User: On this glutathione transferase, from the flatworm Macrostomum lignano, one feature of the binding site stands out: a phenylalanine on a helix, with a methionine and isoleucines close by.
Target sequence: MELVYFPSRCRGDLPRALLFEAGLQFKETRIPRDPSWPARKSEFVFGQLPVMRLDGGHRELAHSHAIARYLAKLTNPSLLGDTIDEAANVDMWYYQTDDVFMFVIIPFYETPASVEQLFNDKWTSWMAPFEKALSCSEYLANGKLSLADYHLFDIAEVMLHFKPQLLEQTPRVRAHRDRMAARPGVAKLLEYVKGLPFTNSGNF
Starting binder, 84 residues: SSDEQLMRIMLRHVRLVVKKQLGGKAPRYSDLSPSQRARSRRFSRNSGEDFSEEEIEEMFDSLTEEDDEELEGVDVDELESIMF

Folding the sequences together gives this model.
């Protein structure tokens, strides 16, 4: 298996986490942030990253959500829910988490001062549904680990490194982040991505 | 408001992606594809204040070259992958 992505955490960390949690062997190719990328877009089915290369490079799977769902089905299908109703709950939390992920990641393409003020104003309200869900369970959906929990971890990681004081205002999300970080595969992820920026923005 | 600030930030980045697709031409909201408009509505719905399509269009079309200059050097390909 080969994961192809930019030299950043961003949308690469979810597939990386799932690969490490499953103990799967993989190679990663990191495409540098430079002018060569436009000429290379045609190498990929949708001209976007991340991409997973399978079957010795003869098969390509694109789109971060498709890659994450593929890895979950391959290694631990229960991450997607065990029934139609459980799967609906996982999808609900995953899509909501991804909406917040975009609100947390995209502003880093702005100046740091504007990002901090926005997060001071919005973080607690973004996290309120997650805090409520985590008041009743260690996990977002169905009382057990799911794909949504790995995606929430990505958000909490950004805030832990940017402004941990805000993360302290959402103590159940903070505790959830710490539980996920203690998982052997996630601990391997954190060592593996050490030194990578969260985005290719140059700001964080 | 912080909801409006968030929405303007998100639309600035949508604009940057669309501008690149148009060969550097300053886009209007009407230049957005159906999927790009759907993404903009989803940002609005989740921003806290559910702005109307007309309000989103007005916010998008109010963006200028100065907004683009504040994002000079941004990696549009990663940004596109984040949003779409």
How does the starting binder meet that phenylalanine, and what kind of evidence is there?

Advisor: It is the target's Phe103. The binder covers it with Leu6 and Met10 from its first helix and Phe43 and Asn46 from its second. Charged pairs surround this greasy centre: binder Asp3 with target Lys122, Arg12 with Glu110, Arg42 with Asp99, and Asp77 and Glu80, on the fifth helix, with Lys41. Nobody has measured binding here; the structures and the effects alike come out of a structure prediction model.

User: Take His13 to Tyr on the first helix, together with Arg39 to Leu on the second. What happens?

Advisor: His13 lies against target Ile106, Tyr109 and Glu110, and Arg39 against Met102. The modelled interaction holds level, so the running best stays as it is. Tyr13 keeps its two neighbours and hydrogen-bonds to Glu110, while Leu39 still covers Met102. Both replacements can probably do much the same work as the originals.

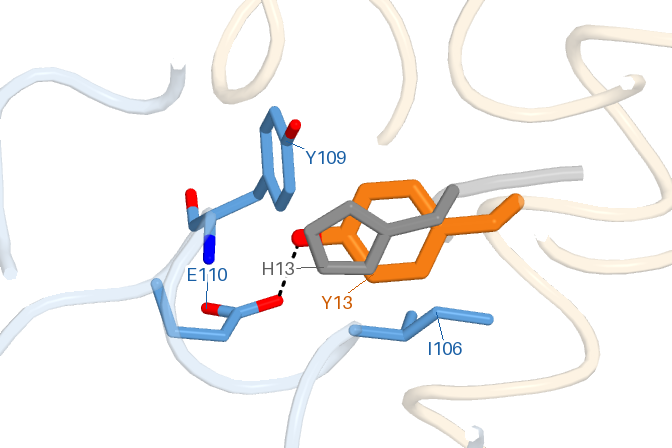
His13 to Tyr, with the old side chain in gray, the new one in orange and target residues Ile106, Tyr109 and Glu110 in blue. Here and below, any dashes link polar atoms that lie close in one sampled model; the text goes by what most predictions agree on, which may be fewer bonds.

User: What about Met10 to Trp, on the first helix, with Phe84 to Asn at the chain's end?

Advisor: Met10 sits on target Met102, Phe103 and Ile106; Phe84 only grazes Gln48 and His63. Again the modelled interaction is about unchanged, and the substitutions are not carried forward. Trp10 holds Met102 and Ile106 but lets go of Phe103, and Asn84 grazes the same two residues. A large aromatic ring seems tolerable on this apolar patch.

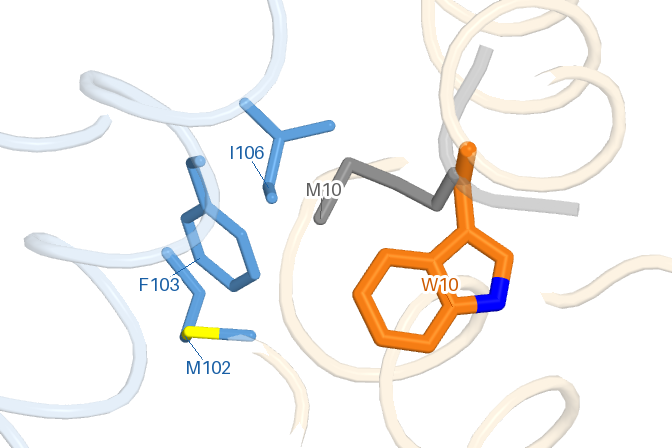
Met10 to Trp beside target residues Met102, Phe103 and Ile106.

User: Now three at once: Arg12 to Val, Glu80 to Pro and Phe84 to Tyr.

Advisor: Arg12 forms a salt bridge with target Glu110. Glu80, on the fifth helix, pairs with Lys41 and hydrogen-bonds to Gln48, while Phe84 is marginal. The modelled interaction gets much weaker, and the running best stands. Val12 and Pro80 hold no lasting contact, and Tyr84 just grazes His63. Losing two charge pairs is a likely contributor, though the trial cannot divide the blame.

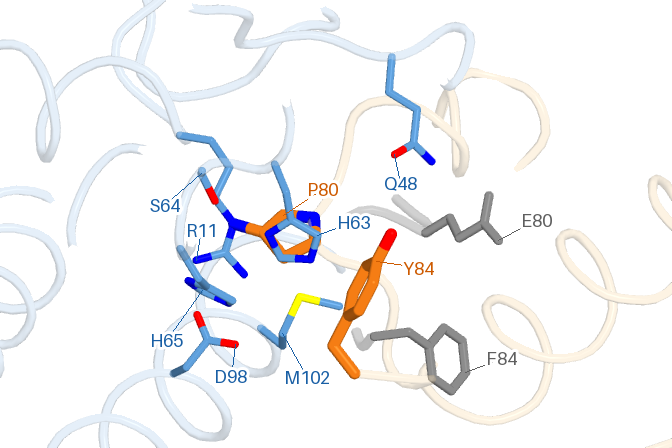
Glu80 to Pro and Phe84 to Tyr, with the old binder laid onto the new pose, near target residues Arg11, Gln48 and His63.

User: And Leu6 to Met, Ile9 to Asn and Met10 to Ile, all on the first helix?

Advisor: Leu6 nestles among target Phe103, Leu118 and Trp126. Ile9 touches Pro107 and Glu110, and Met10 covers Met102, Phe103 and Ile106. This trial also leaves the modelled interaction much weaker, so none of it is kept. Met6 retains its neighbours and adds Lys122, but Asn9 loses Pro107, and Ile10 keeps only Phe103. The helix probably covers the greasy surface less well, whichever substitution matters most.

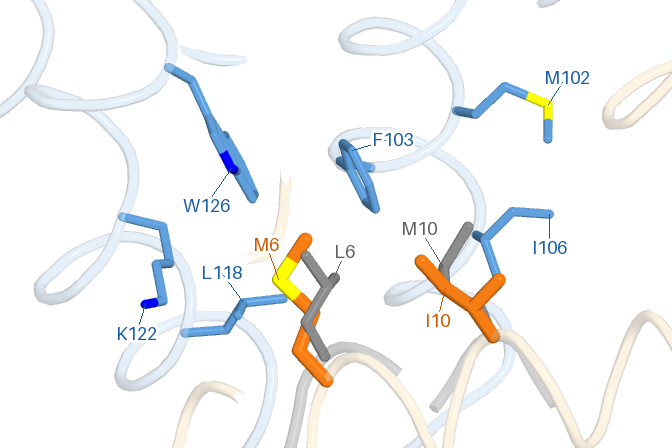
Leu6 to Met and Met10 to Ile near target residues Phe103, Ile106, Leu118 and Trp126.

User: Moving to the fifth helix: Glu78 to Gln, Leu79 to Arg and Met83 to Arg?

Advisor: Glu78 hydrogen-bonds to target Tyr5, Ser8 and Tyr109 and to the backbone of Asn200. Leu79 rests on Ile106 and Tyr109, and Met83 on Ile106. The modelled interaction weakens, and the running best is unchanged. Gln78 keeps only a backbone hydrogen bond to Asn200 and contact with Arg33 and Asn200; Arg79 keeps Tyr109, and Arg83 merely brushes Met102. Two charged side chains probably suit the apolar surface around Ile106 poorly.

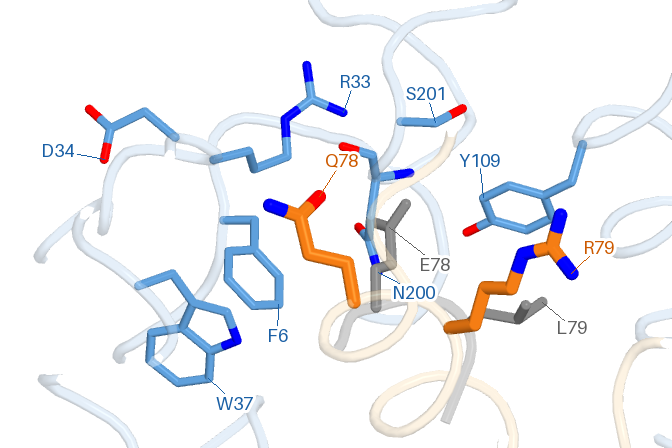
Glu78 to Gln and Leu79 to Arg, with target residues Arg33, Tyr109 and Asn200 among those drawn.

User: Try Glu70 to Leu, on the fourth helix, with Glu72 to Ala in the loop after it.

Advisor: Glu70 sits near target Glu110, negative beside negative, and Glu72 touches nothing lasting. Here the modelled interaction gets stronger, and both substitutions enter the running best. Leu70 makes only slight contact with Tyr109 and Glu110, and Ala72 makes none. Relief of the repulsion at Glu110 is a plausible reason, but Glu72 changes too, so the gain cannot be assigned to one position.

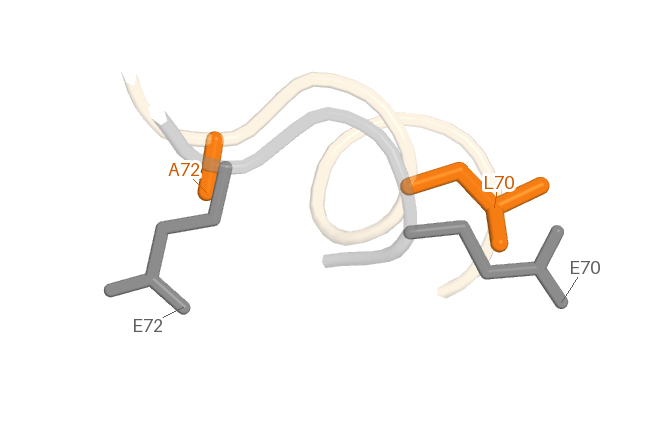
Glu70 to Leu and Glu72 to Ala, with no target residue close enough to be drawn.

User: With those two in place, how do Leu6 to Phe, Leu79 to Ile and Ile82 to Asn fare?

Advisor: Leu6 still fills its place between target Phe103, Leu118 and Trp126, while Leu79 now only skims Ile106. Ile82, on the fifth helix, is buried against Cys10, Ile105, Ile106 and Tyr109. The modelled interaction gets weaker, so the running best is kept. Phe6 holds all three neighbours, Ile79 holds none, and Asn82 turns to Arg11. A polar side chain in Ile82's greasy surroundings is the likeliest cost, though not an isolated one.

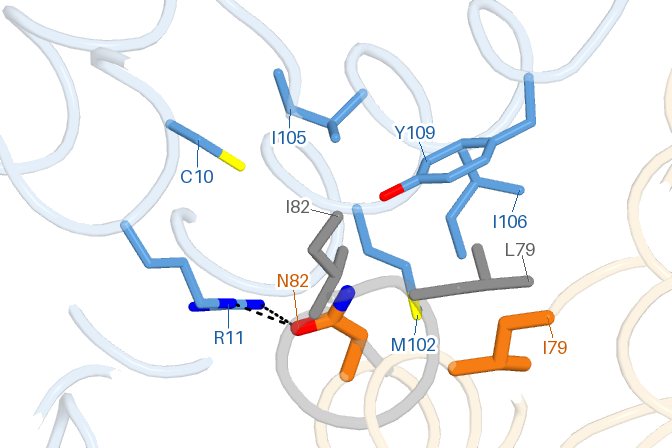
Leu79 to Ile and Ile82 to Asn, with target residues Cys10, Arg11, Ile106 and Tyr109 among those drawn.

User: Next, Met10 to Phe, Pro34 to Arg and Met83 to Ile.

Advisor: Met10 covers target Met102, Phe103 and Ile106, and Met83 reaches Ile106. Pro34, on the second helix, has no target partner. The modelled interaction strengthens, and all three substitutions join the running best. Phe10 touches Met102 and Ile106, Ile83 moves to Met102, and Arg34 stays without a partner. Apolar side chains fit this patch, but the contacts do not show why these improve on the methionines.

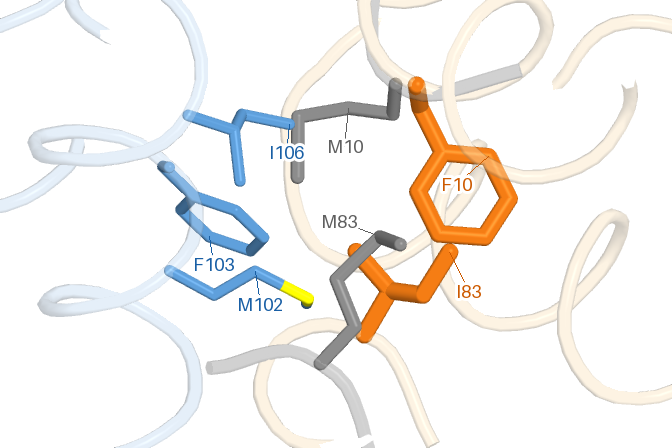
Met10 to Phe and Met83 to Ile around target residues Met102, Phe103 and Ile106.

User: How about Ile9 to Tyr and Lys20 to Asp, both on the first helix?

Advisor: Ile9 touches target Ile106, Pro107 and Glu110. Lys20 stands near Lys41, positive facing positive. The modelled interaction gets weaker, and the running best remains. Yet Tyr9 keeps every neighbour, adds Leu118 and hydrogen-bonds to Ser114, while Asp20 escapes the like charge without gaining a partner. These contacts do not explain the loss.

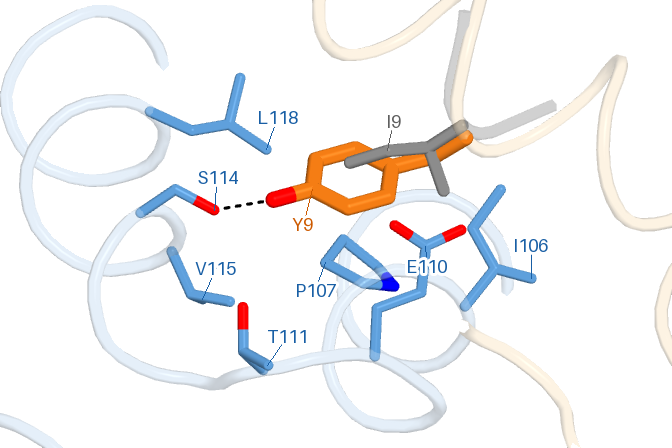
Ile9 to Tyr, with target residues Ile106, Pro107, Glu110, Ser114 and Leu118 among those drawn.

User: Then Asp3 to Tyr and His13 to Trp, on the same helix?

Advisor: Asp3 forms a salt bridge with target Lys122, and His13 leans on Ile106. The modelled interaction becomes much weaker, so neither substitution is retained. Tyr3 still touches Lys122 but without a charge to offer, while Trp13 covers Ile106 and adds Tyr109. The lost salt bridge is a reasonable suspect; the part played by Trp13 stays open.

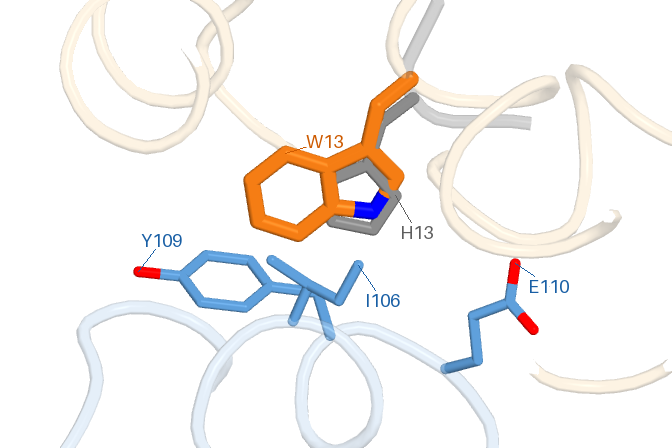
His13 to Trp near target residues Ile106, Tyr109 and Glu110.

User: Consider Arg34 back to Pro and Arg39 to Tyr, on the second helix, plus Ser81 to Asn on the fifth.

Advisor: Arg34 has no target partner. Arg39 now pairs with target Asp99 and covers Met102, and Ser81 just reaches Arg11 and Gln48. The modelled interaction weakens, leaving the running best in place. Pro34 contacts nothing and Tyr39 loses both its partners, although Asn81 gains hydrogen bonds to Gln48 and His63. The new polar contacts may not repay the missing salt bridge.

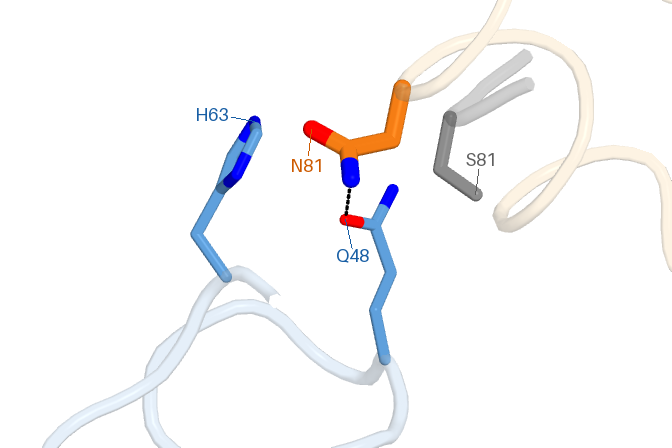
Ser81 to Asn beside target residues Gln48 and His63.

User: What of Leu6 to Lys, His13 to Asn and Asp75 to Glu?

Advisor: Leu6 lies against target Leu118 and Trp126, and His13 against Ile106. Asp75, in the loop before the fifth helix, hydrogen-bonds to Trp37 and pairs with Lys41. The modelled interaction gets much weaker, and the running best is untouched. The model no longer places the binder reliably, so no new contacts can be read. A charged lysine in Leu6's greasy setting may be part of the trouble.

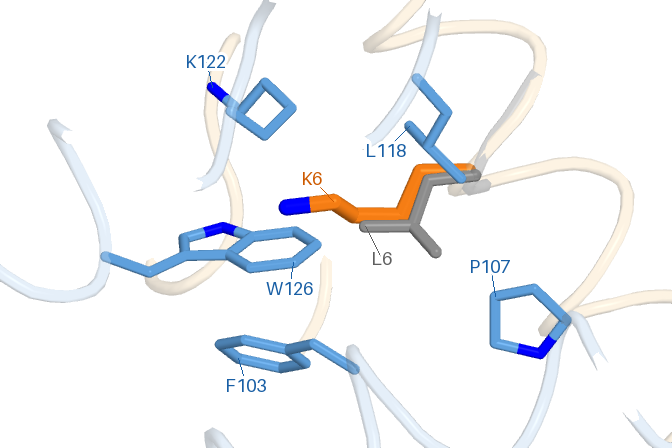
Leu6 to Lys, with the variant laid onto the earlier design's pose, near target residues Phe103, Leu118, Lys122 and Trp126.

User: And Ile9 to Met, Gly48 to Ala and Leu79 to Phe?

Advisor: Ile9 touches target Ile106, Pro107 and Glu110. Gly48, in the loop after the second helix, skims Lys122, and Leu79 covers Tyr109. A much weaker modelled interaction results, and nothing is carried forward. Met9 drops Ile106, Ala48 still skims Lys122, and Phe79 finds no lasting partner. The substituted side chains, though still apolar, probably fill their spaces less well.

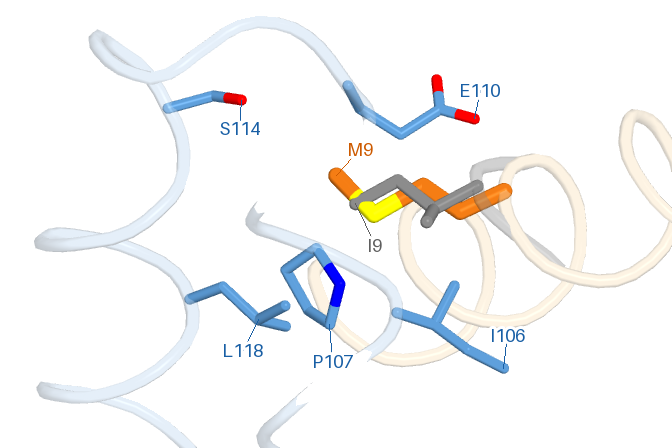
Ile9 to Met near target residues Ile106, Pro107, Glu110 and Leu118.

User: Arg39 to Ala with Leu70 to Asp?

Advisor: Arg39 pairs with target Asp99 and covers Met102. Leu70 now lies against Glu110, with a backbone-to-backbone hydrogen bond to Thr111. The modelled interaction drops sharply, so the running best holds. Neither Ala39 nor Asp70 keeps a lasting contact. Charge offers a likely reason: one attraction disappears, and an acid returns near Glu110.

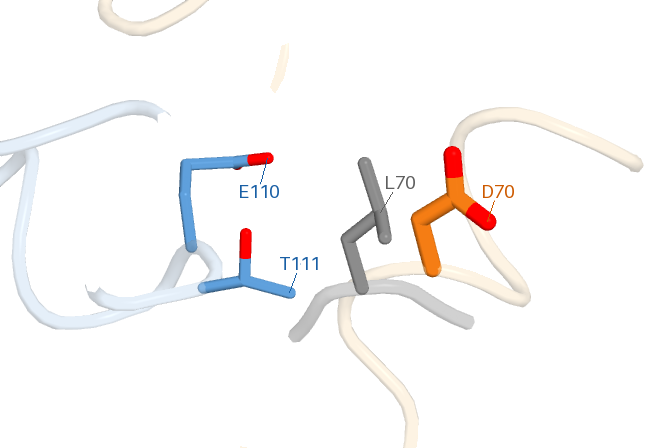
Leu70 to Asp beside target residues Glu110 and Thr111.

User: Glu49 to Lys, in the loop after the second helix, and Glu54 to Asp, on the third?

Advisor: Neither glutamate touches the target. The modelled interaction gets stronger, and both substitutions enter the running best. Lys49 and Asp54 do not touch it either, and no other contact changes, so the contacts leave the gain unexplained.

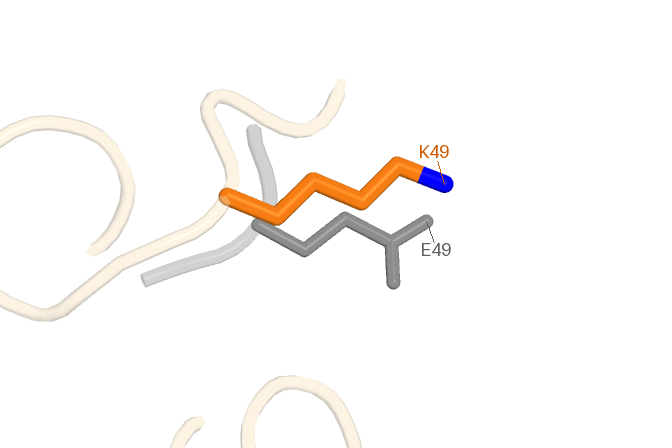
Glu49 to Lys, with no target residue close enough to be drawn.

User: Gln5 to Glu, on the first helix, again with Leu70 to Asp?

Advisor: Gln5 hydrogen-bonds to the backbone of target Ser114, and Leu70 keeps its place at Glu110 and Thr111. The modelled interaction becomes much weaker, and the running best stays. Glu5 hardly reaches Ser114, and Asp70 only skims Tyr109. An acid near Glu110 is again a plausible burden, but the lost Gln5 bond may matter as well.

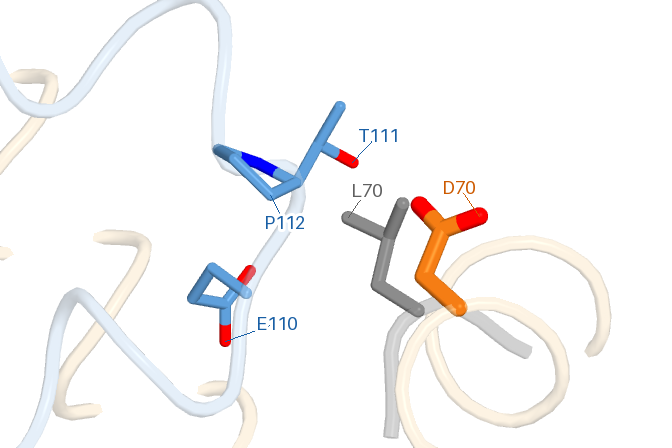
Leu70 to Asp near target residues Glu110, Thr111 and Pro112.

User: Which design comes out on top overall, and what separates it from the start?

Advisor: The best is the one carrying Met10 to Phe, Pro34 to Arg, Glu49 to Lys, Glu54 to Asp, Glu70 to Leu, Glu72 to Ala and Met83 to Ile. Its modelled interaction is much stronger than the starting binder's, and its predicted pose is confident.
Final binder: SSDEQLMRIFLRHVRLVVKKQLGGKAPRYSDLSRSQRARSRRFSRNSGKDFSEDEIEEMFDSLTEEDDELLAGVDVDELESIIF

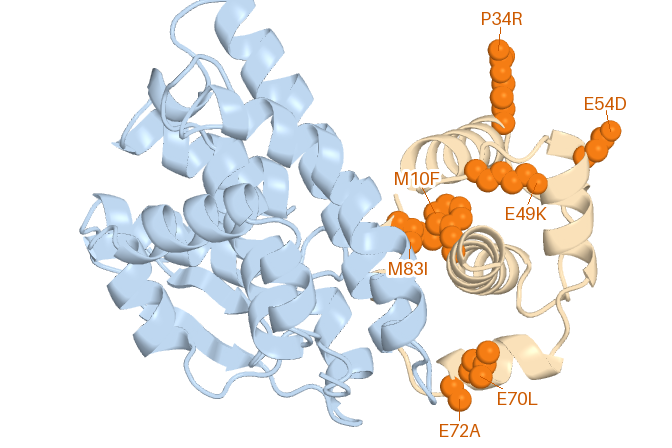
The whole final complex, target in pale blue and binder in pale orange, with the side chains that differ from the start as orange spheres.

User: So what does this target want from a binder?

Advisor: The predictions favor a greasy core framed by matched charges. Around target Met102, Phe103, Ile106, Leu118 and Trp126, binder positions 6, 9, 10, 79, 82 and 83 call for apolar side chains. Leucine at 6 and 79 and isoleucine at 9 and 82 outlast every alternative tried, though always in mixed sets. Position 10 is more permissive: Phe arrives with a gain, and Trp with no change.

Around that core, acids at 3, 75 and 77 face target Lys122 or Lys41, and Arg12 faces Glu110. Arg39 pairs with Asp99 in the final design; Leu39 costs nothing at the start, before that pair forms, but Tyr and Ala later come with losses. Gln5 and Glu78 add hydrogen bonds worth keeping.

The main things to avoid are charged or polar side chains in the greasy core and an acid at position 70, near Glu110. Apolar character alone is not enough either, since Met9 and Phe79 appear together in a much weaker variant. Because nearly every trial mixes substitutions, these are leanings to test one position at a time.